User: What chemical problem does this site pose for a nanobody? The target is the Stage 0 sporulation protein A homolog from Desulfosporosinus, possibly a single domain of it.

Target sequence: MNLIRVLLADDHSVLRKGLKILLDREEDIEVVGEAANGNEACRLAQVLQPDILVLDLSMPELNGFECAKKLKRDLPDMRIVILIRLAKNKNI

Starting nanobody: QVQLVESGGGLVQAGGSLRLSCAASGSISNIRYMGWYRQAPGKQRELVAAISSTGLIYYADSVKGRFTLSRDNAKNTVYLQMNSLKPEDTAVYYCNVNMRRSYWGQGTQVTVSS

This is the structural model for those sequences.
């Protein structure tokens, strides 16, 4: 049985823990690692070779150009899912 | 079938050392990575260290410089040398071998007394 291996990269610990709980309930998904900063995410992706990297662009230490080039070269089949957190309307 | 045999846990005083080992046997093919996770009471399991099939090694920041991961490819065995142990290292340590999915050891208790 092939599992979809996911690396979660988000410095917001409550959201990251919630996503892990939701994904762990899926029988075809395995969360293989978690990262709270961009340098950690890059290192983990190279070692764990996930199928999907869930990436929050607001994380500290994200060196996007250098890491993205290396990951694209070394893990061309890995997919990146970008987390987008929209600002809520306020002052209304 | 995949079997993981863990050894090396126990009770040690702060500042001490332990060496964990994990030997994988059975239907072994295309190992993506091997390593160790740990889980302290009331906490989620966390990755401690892992080595990829090409020899790249990751260490969690909390153990970097104190723990050393090594692998014997001929024996499909991974070792975790844990030096300068602290009470916060107390946890159950689980061997992990990832191929098409993760296979987990039974866990070995590491207890570091102050």
């Amino acid at each position: 049985m092939n599992l979809i291996r996911v690396l979660l990269a988000d410095d917001h610990s409550v959201l990251r823990k919630g996503l892990k709980i939701l994904l762990d309930r899926e029988e075809d998904i395995e969360v293989v690692g978690e990262a709270a900063n961009g340098n950690e995410a890059c290192r983990l992706a190279q070692v764990l070779q996930p199928d999907i990297l869930v990436l929050d662009l607001s994380m500290p230490e994200l060196n996007g150009f250098e890491c993205a080039k290396k990951l694209k070269r070394d893990l061309p089949d890995m997919r990146i899912v970008i987390l987008i957190r929209l600002a809520k309307n306020k002052n209304i | 079938q995949v079997q993981l045999v863990e050894s090396g846990g126990g009770l040690v005083q702060a500042g001490g050392s332990l060496r964990l080992s994990c030997a994988a046997s059975g239907s072994i093919s295309n190992i993506r990575y091997m390593g160790w996770y740990r889980q302290a009471p009331g906490k989620q399991r966390e990755l401690v260290a892992a080595i990829s099939s090409t020899g790249l090694i990751y260490y969690a920041d909390s153990v970097k410089g104190r723990f050393t991961l090594s692998r014997d490819n001929a024996k499909n065995t991974v070792y975790l040398q844990m030096n300068s142990l602290k009470p916060e290292d107390t946890a159950v340590y689980y061997c992990n071998v990832n191929m098409r999915r993760s296979y987990w050891g039974q866990g070995t208790q590491v207890t570091v007394s102050s």

Advisor: The binder has to cover greasy side chains while accommodating charges of both signs. The target's helical L44, V47 and L48 lie near E40 and R43, and its strands contribute R5 and E30. Numbering is sequential along each chain, with no antibody scheme. Every structure and binding outcome here is computed, not measured.

User: Take the starting nanobody as the reference, meaning the best design so far. Would mutating its Y to R at position 33 hurt binding?

Advisor: Yes, it is predicted to hurt badly. Y33 in CDR1 rests against target L48, whereas the variant has no reliable docked structure. A positive charge may sit poorly between that leucine and target R5.

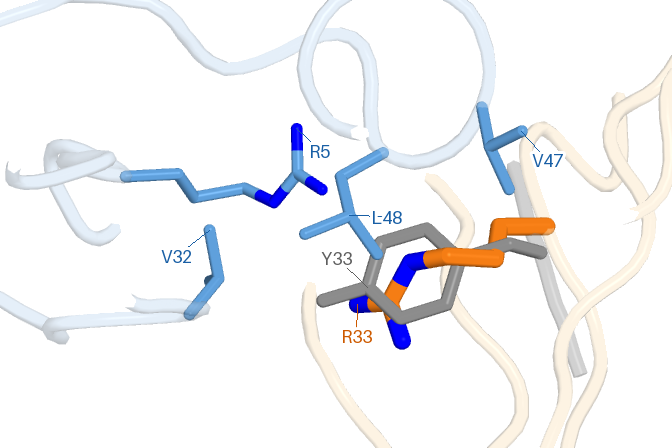
Y to R at position 33 near target R5, V32, V47 and L48, with the old side chain gray, the new orange and the target blue. In every panel, a dashed line is a polar contact in that particular model; the description keeps to bonds found in a majority of the models.

User: With Y to S at position 33, I to L at 51 and S to D at 53, is the binder stronger or weaker?

Advisor: Neither; predicted binding is about equivalent. S33 only grazes target L48, and L51, like the isoleucine, only grazes target V47. D53 adds a hydrogen bond to target Q49, while binder D61 loses its salt bridge to target R43. Gains and losses may cancel, and the reference stays.

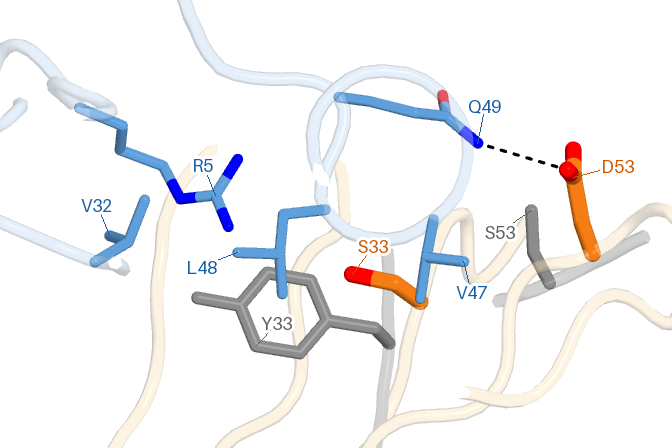
Y to S at position 33 and S to D at 53, with target R5, V32, V47, L48 and Q49.

User: Does Y to D at position 33, with Y to I at 58 and N to Q at 98, bind less or more avidly?

Advisor: Far less avidly, by prediction, with no dependable pose. In the reference, Y58 in CDR2 hydrogen-bonds to target E40 and lies against R43, L44 and V47. Removing it and Y33 together may cost too much packing, though no one mutation can be blamed.

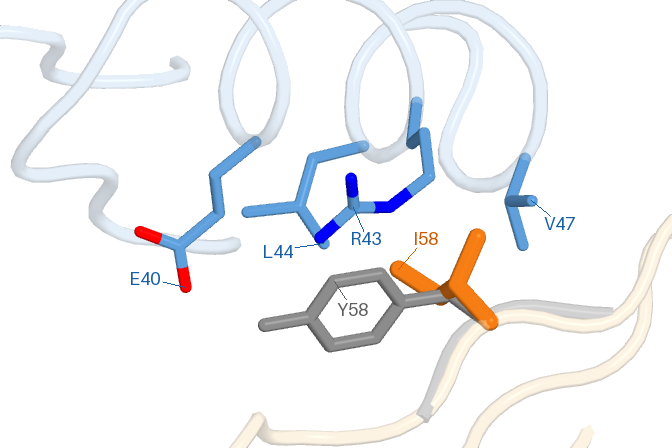
Y to I at position 58, laid onto the reference pose, with target E40, R43, L44 and V47.

User: Assess L to K at position 56, Y to M at 58 and R to N at 101. Is affinity gained or lost?

Advisor: A large loss is predicted, and the docking becomes uncertain. Three packing residues change at once: L56 against target Q46, Y58 against the helix, and R101 against target L3. Their individual costs cannot be separated.

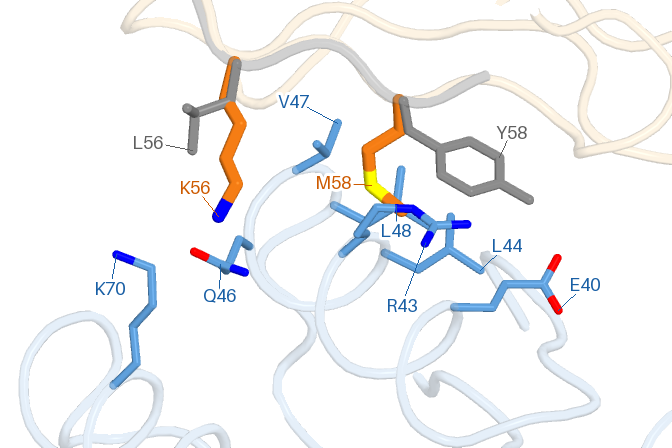
Y to M at position 58 and L to K at 56, laid onto the reference pose, with target residues including R43, Q46 and V47.

User: Is binding lower or higher after S to P at position 53?

Advisor: It is predicted to be essentially the same. Either residue just brushes target Q49. Binder R32 gains a hydrogen bond to that residue's backbone, but binder D61 approaches the similarly charged target E40. The mutation is not kept.

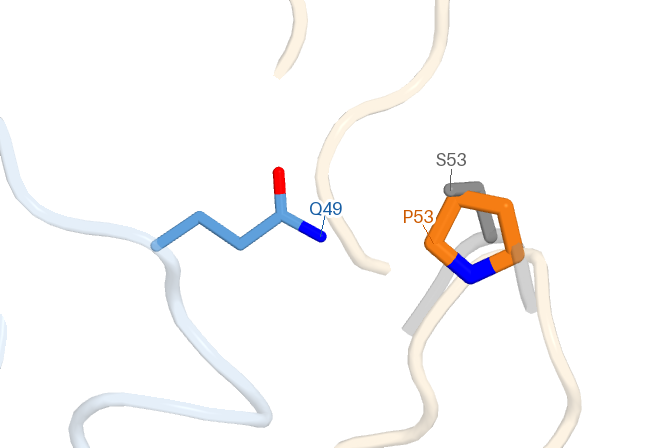
S to P at position 53, with target Q49.

User: How does R to Y at position 32, with S to T at both 52 and 102, compare with the reference?

Advisor: It falls far short in predicted affinity and cannot be placed with confidence. Originally, R32 lies against target R5 despite their like charges, S52 against target V47, and S102 hydrogen-bonds to target E30. The bulkier replacements may crowd these spots.

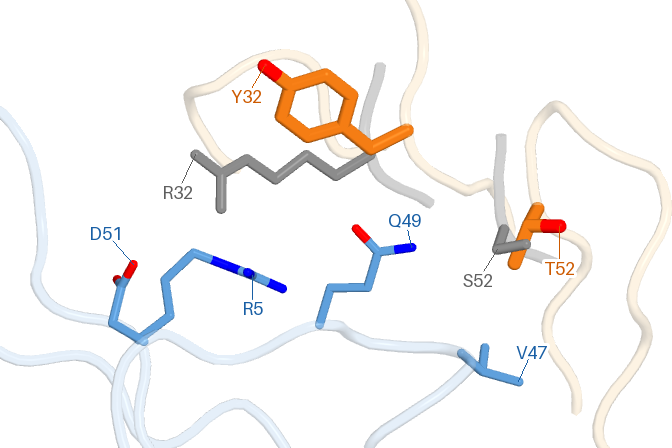
R to Y at position 32 and S to T at 52, with target R5, V47, Q49 and D51.

User: Would I to W at position 51, N to W at 98 and R to V at 101 hurt?

Advisor: Yes, severely, according to the prediction, which finds no trustworthy pose. I51 and N98 hardly reach the target, while R101 leans on target L3. The two tryptophans may simply lack room.

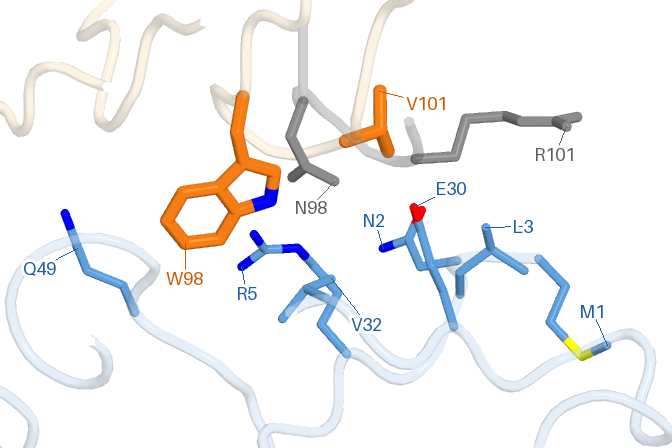
N to W at position 98 and R to V at 101, with target residues including L3, R5, E30 and V32.

User: Does N to V at position 98 give a stronger or weaker binder?

Advisor: Neither; modelled binding is equivalent. N98 in CDR3 skims target R5, E30 and V32, and valine skims only R5. Binder Y33 gains a hydrogen bond to target R5 while S102 loses one to target E30, apparently an even trade. The reference stands.

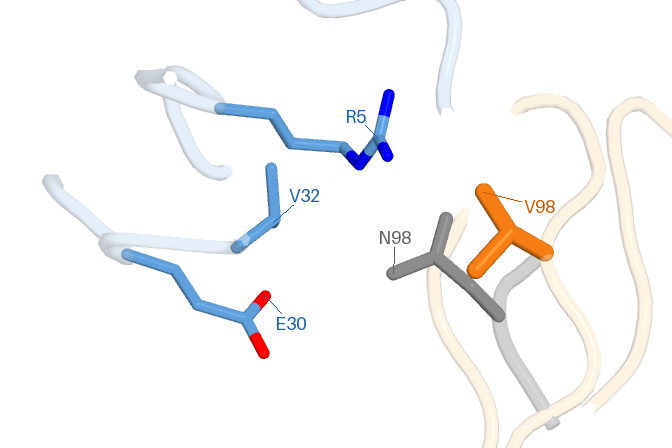
N to V at position 98, with target R5, E30 and V32.

User: Does Y to E at position 58, with N to R at 98 and S to T at 102, bind less or more avidly?

Advisor: Much less avidly in the model, with no settled pose. E58 replaces a hydrogen-bond donor to target E40 with a like charge, and R98 puts a cation near target R5. Either could contribute, as could T102.

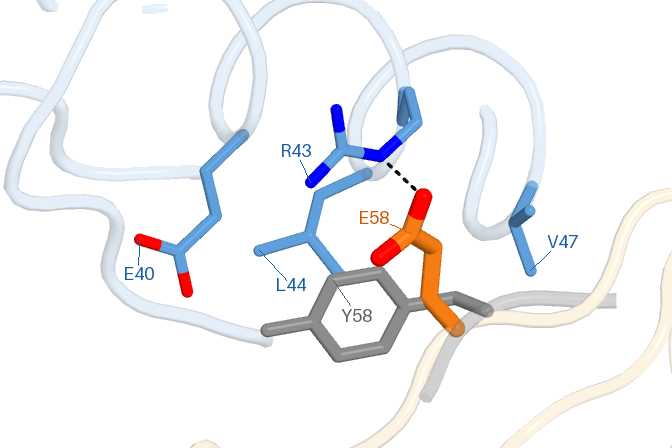
Y to E at position 58, with target E40, R43, L44 and V47.

User: Is I to L at position 57 likely to gain or lose affinity?

Advisor: Likely neither; predicted affinity holds. I57 scarcely meets target V47. L57 hydrogen-bonds through its backbone to target R43, but binder D61 loses its salt bridge there. The mutation is left behind.

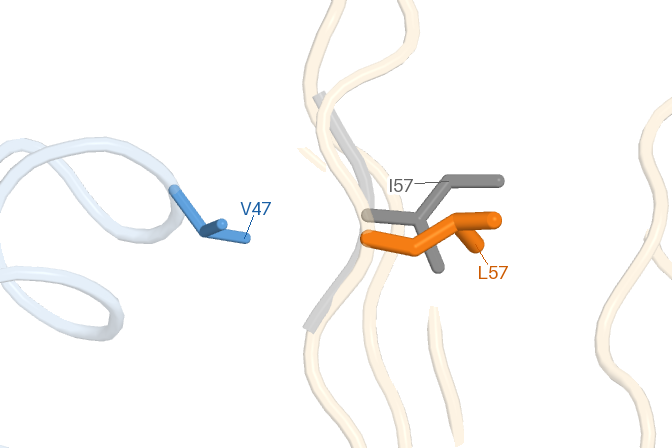
I to L at position 57, with target V47.

User: Is binding lower or higher after I to V at position 57, Y to P at 58 and S to L at 102?

Advisor: Far lower, as computed, and no convincing complex emerges. Proline removes the ring covering the target helix and may distort the binder's strand. Leucine lacks the hydroxyl that S102 offers target E30.

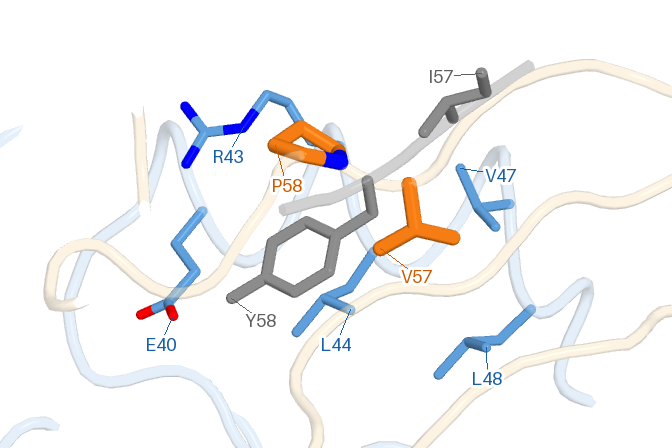
Y to P at position 58 and I to V at 57, laid onto the reference pose, with target E40, R43, L44, V47 and L48.

User: How does Y to F at position 33, with S to N at 52 and Y to D at 58, compare?

Advisor: It outperforms the reference in predicted affinity and replaces it. F33 touches target V32 as well as L48. N52 still packs against target V47 and adds a hydrogen bond to the Q46 backbone. D58 gives up the bond to target E40 but forms a salt bridge with R43, keeping contact with L44 and V47. Elsewhere, binder R32 bonds to target Q49 and D51, and the M99 backbone to target R5. The three mutations share the credit.

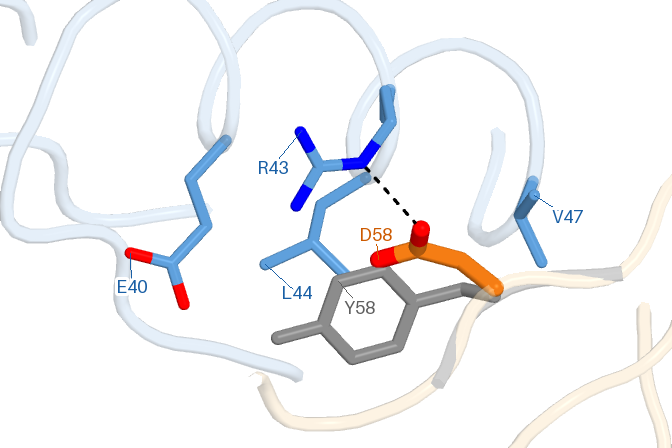
Y to D at position 58, with target E40, R43, L44 and V47.

User: On this new reference, would R to P at position 100 hurt?

Advisor: Yes, it is predicted to hurt. Both residues touch the target only lightly, but those new bonds from binder R32 and M99 disappear. Proline may constrain CDR3 in a way that shifts the binder.

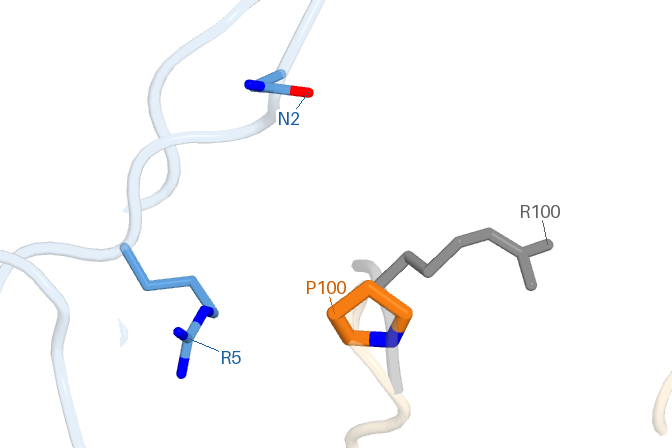
R to P at position 100, with target N2 and R5.

User: Does S to P at position 53 make this reference stronger or weaker?

Advisor: Stronger, by prediction, so it becomes the reference. P53 still only brushes target Q49, but the backbone of binder R32 gains a hydrogen bond to it, while D58 loses some packing against target R43. The same mutation is neutral in the starting design, so its benefit seems indirect and dependent on its neighbors.

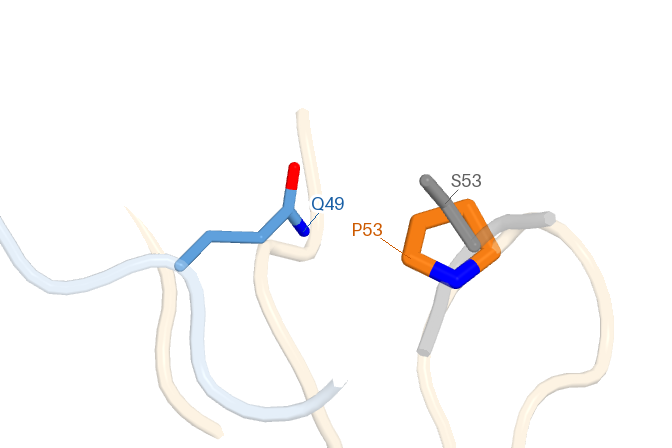
S to P at position 53, with target Q49.

User: Does M to T at position 34, with M to G at 99 and R to P at 100, bind less or more avidly?

Advisor: More avidly in the prediction, and all three carry forward. Position 34 has no lasting target contact either way. The backbone bonds from positions 99 and 100 to target R5 vanish, and P100 instead pairs backbone to backbone with target L3. Flexible glycine may let the loop accommodate a proline that is unfavorable on its own, though that is an inference.

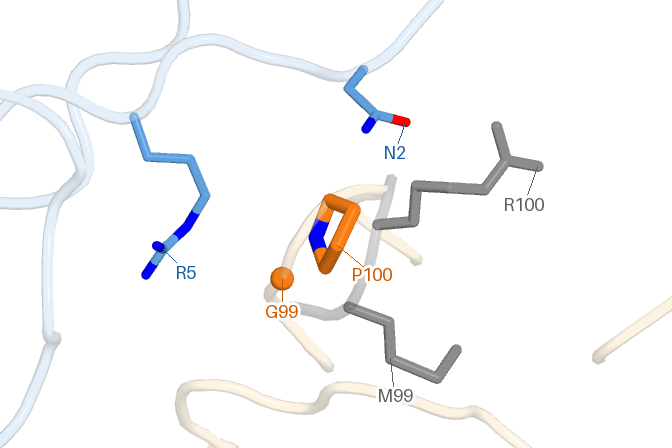
R to P at position 100 and M to G at 99, with target N2 and R5.

User: Does F to L at position 33 gain or lose affinity?

Advisor: It is predicted to lose a great deal. Leucine keeps target L48 but no longer reaches V32. Binder R32 also loses packing and a hydrogen bond with target Q49, and N98 its bond to target E30. New contacts from binder N52 and W104 apparently fail to compensate. The ring's reach seems important in this design.

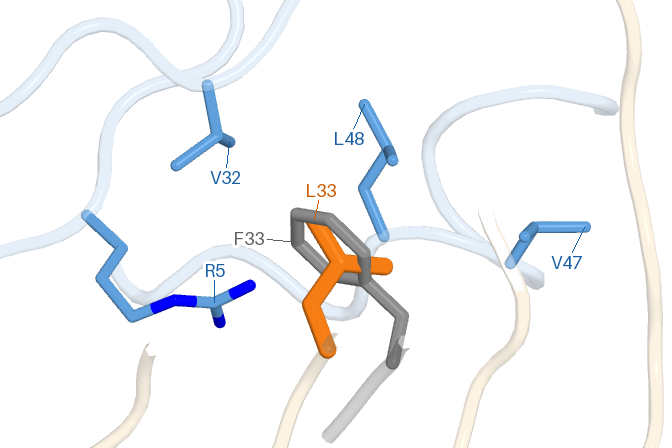
F to L at position 33, with target R5, V32, V47 and L48.

User: Is binding lower or higher after S to P at position 29?

Advisor: Essentially the same, as modelled. This CDR1 position makes no sustained target contact with either residue, and serine stays.

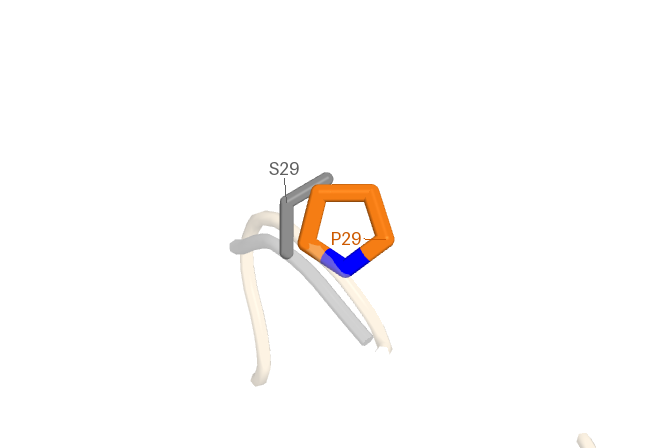
S to P at position 29, with no target residue close enough to draw.

User: How does T to A at position 54 compare?

Advisor: It closely matches the reference in predicted affinity. Neither side chain engages the target steadily from this CDR2 position, and threonine stays.

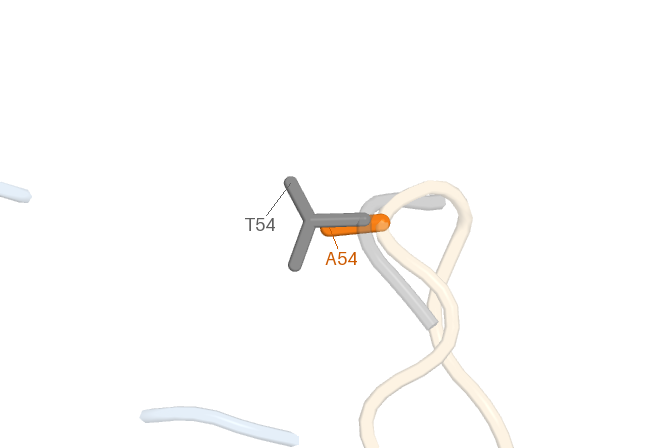
T to A at position 54, with no target residue close enough to draw.

User: Would S to D at position 102 hurt?

Advisor: Yes, predicted binding weakens. S102 hydrogen-bonds to target E30, whereas aspartate sets a negative charge beside it, which probably repels. D102 gains packing against target L3, but P100 loses its backbone bond there. Serine stays.

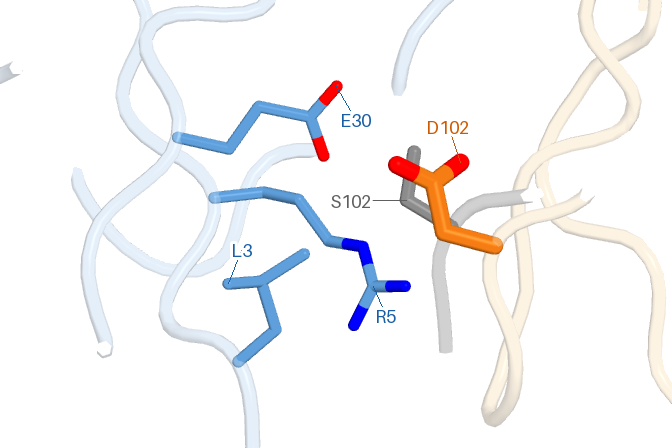
S to D at position 102, with target L3, R5 and E30.

User: Which design is best overall, and what does this target want?

Advisor: The best carries F33, T34, N52, P53, D58, G99 and P100. It has a confidently modelled interface and is predicted to bind far better than the start.

Final sequence: QVQLVESGGGLVQAGGSLRLSCAASGSISNIRFTGWYRQAPGKQRELVAAINPTGLIDYADSVKGRFTLSRDNAKNTVYLQMNSLKPEDTAVYYCNVNGPRSYWGQGTQVTVSS

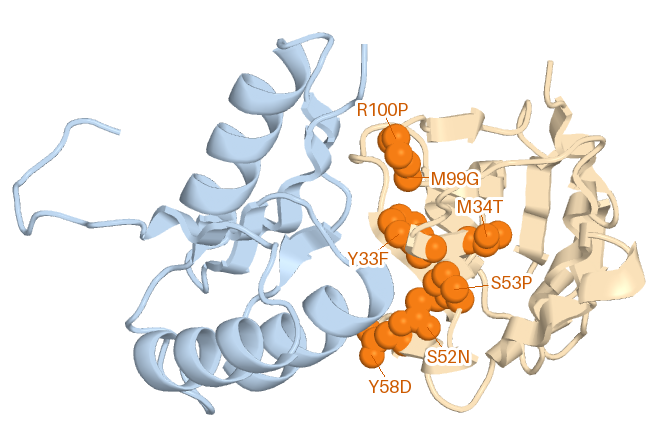
The whole final complex, target pale blue and binder pale orange, with side chains that differ from the start as orange spheres.

The predictions favor phenylalanine at binder position 33, spanning target V32 and L48, supported by framework Y37 and L47. Along the target helix, they favor binder L56 for packing, N52 for a hydrogen bond to the Q46 backbone, and a short acid at 58 to pair with R43, though N52 and D58 only appear together with F33.

At the target's strands, they favor small polar residues: binder N98 bonding to R5 and E30, and S102 to E30. Binder R32 holds target Q49, and P100 meets the target L3 backbone. The prolines depend on context, with P100 favored only alongside G99 and T34. Positions 29 and 54 tolerate the mutations tried.

The predictions argue against arginine or leucine at position 33, an acid at 102 and, less certainly, adding bulk at several interface positions at once.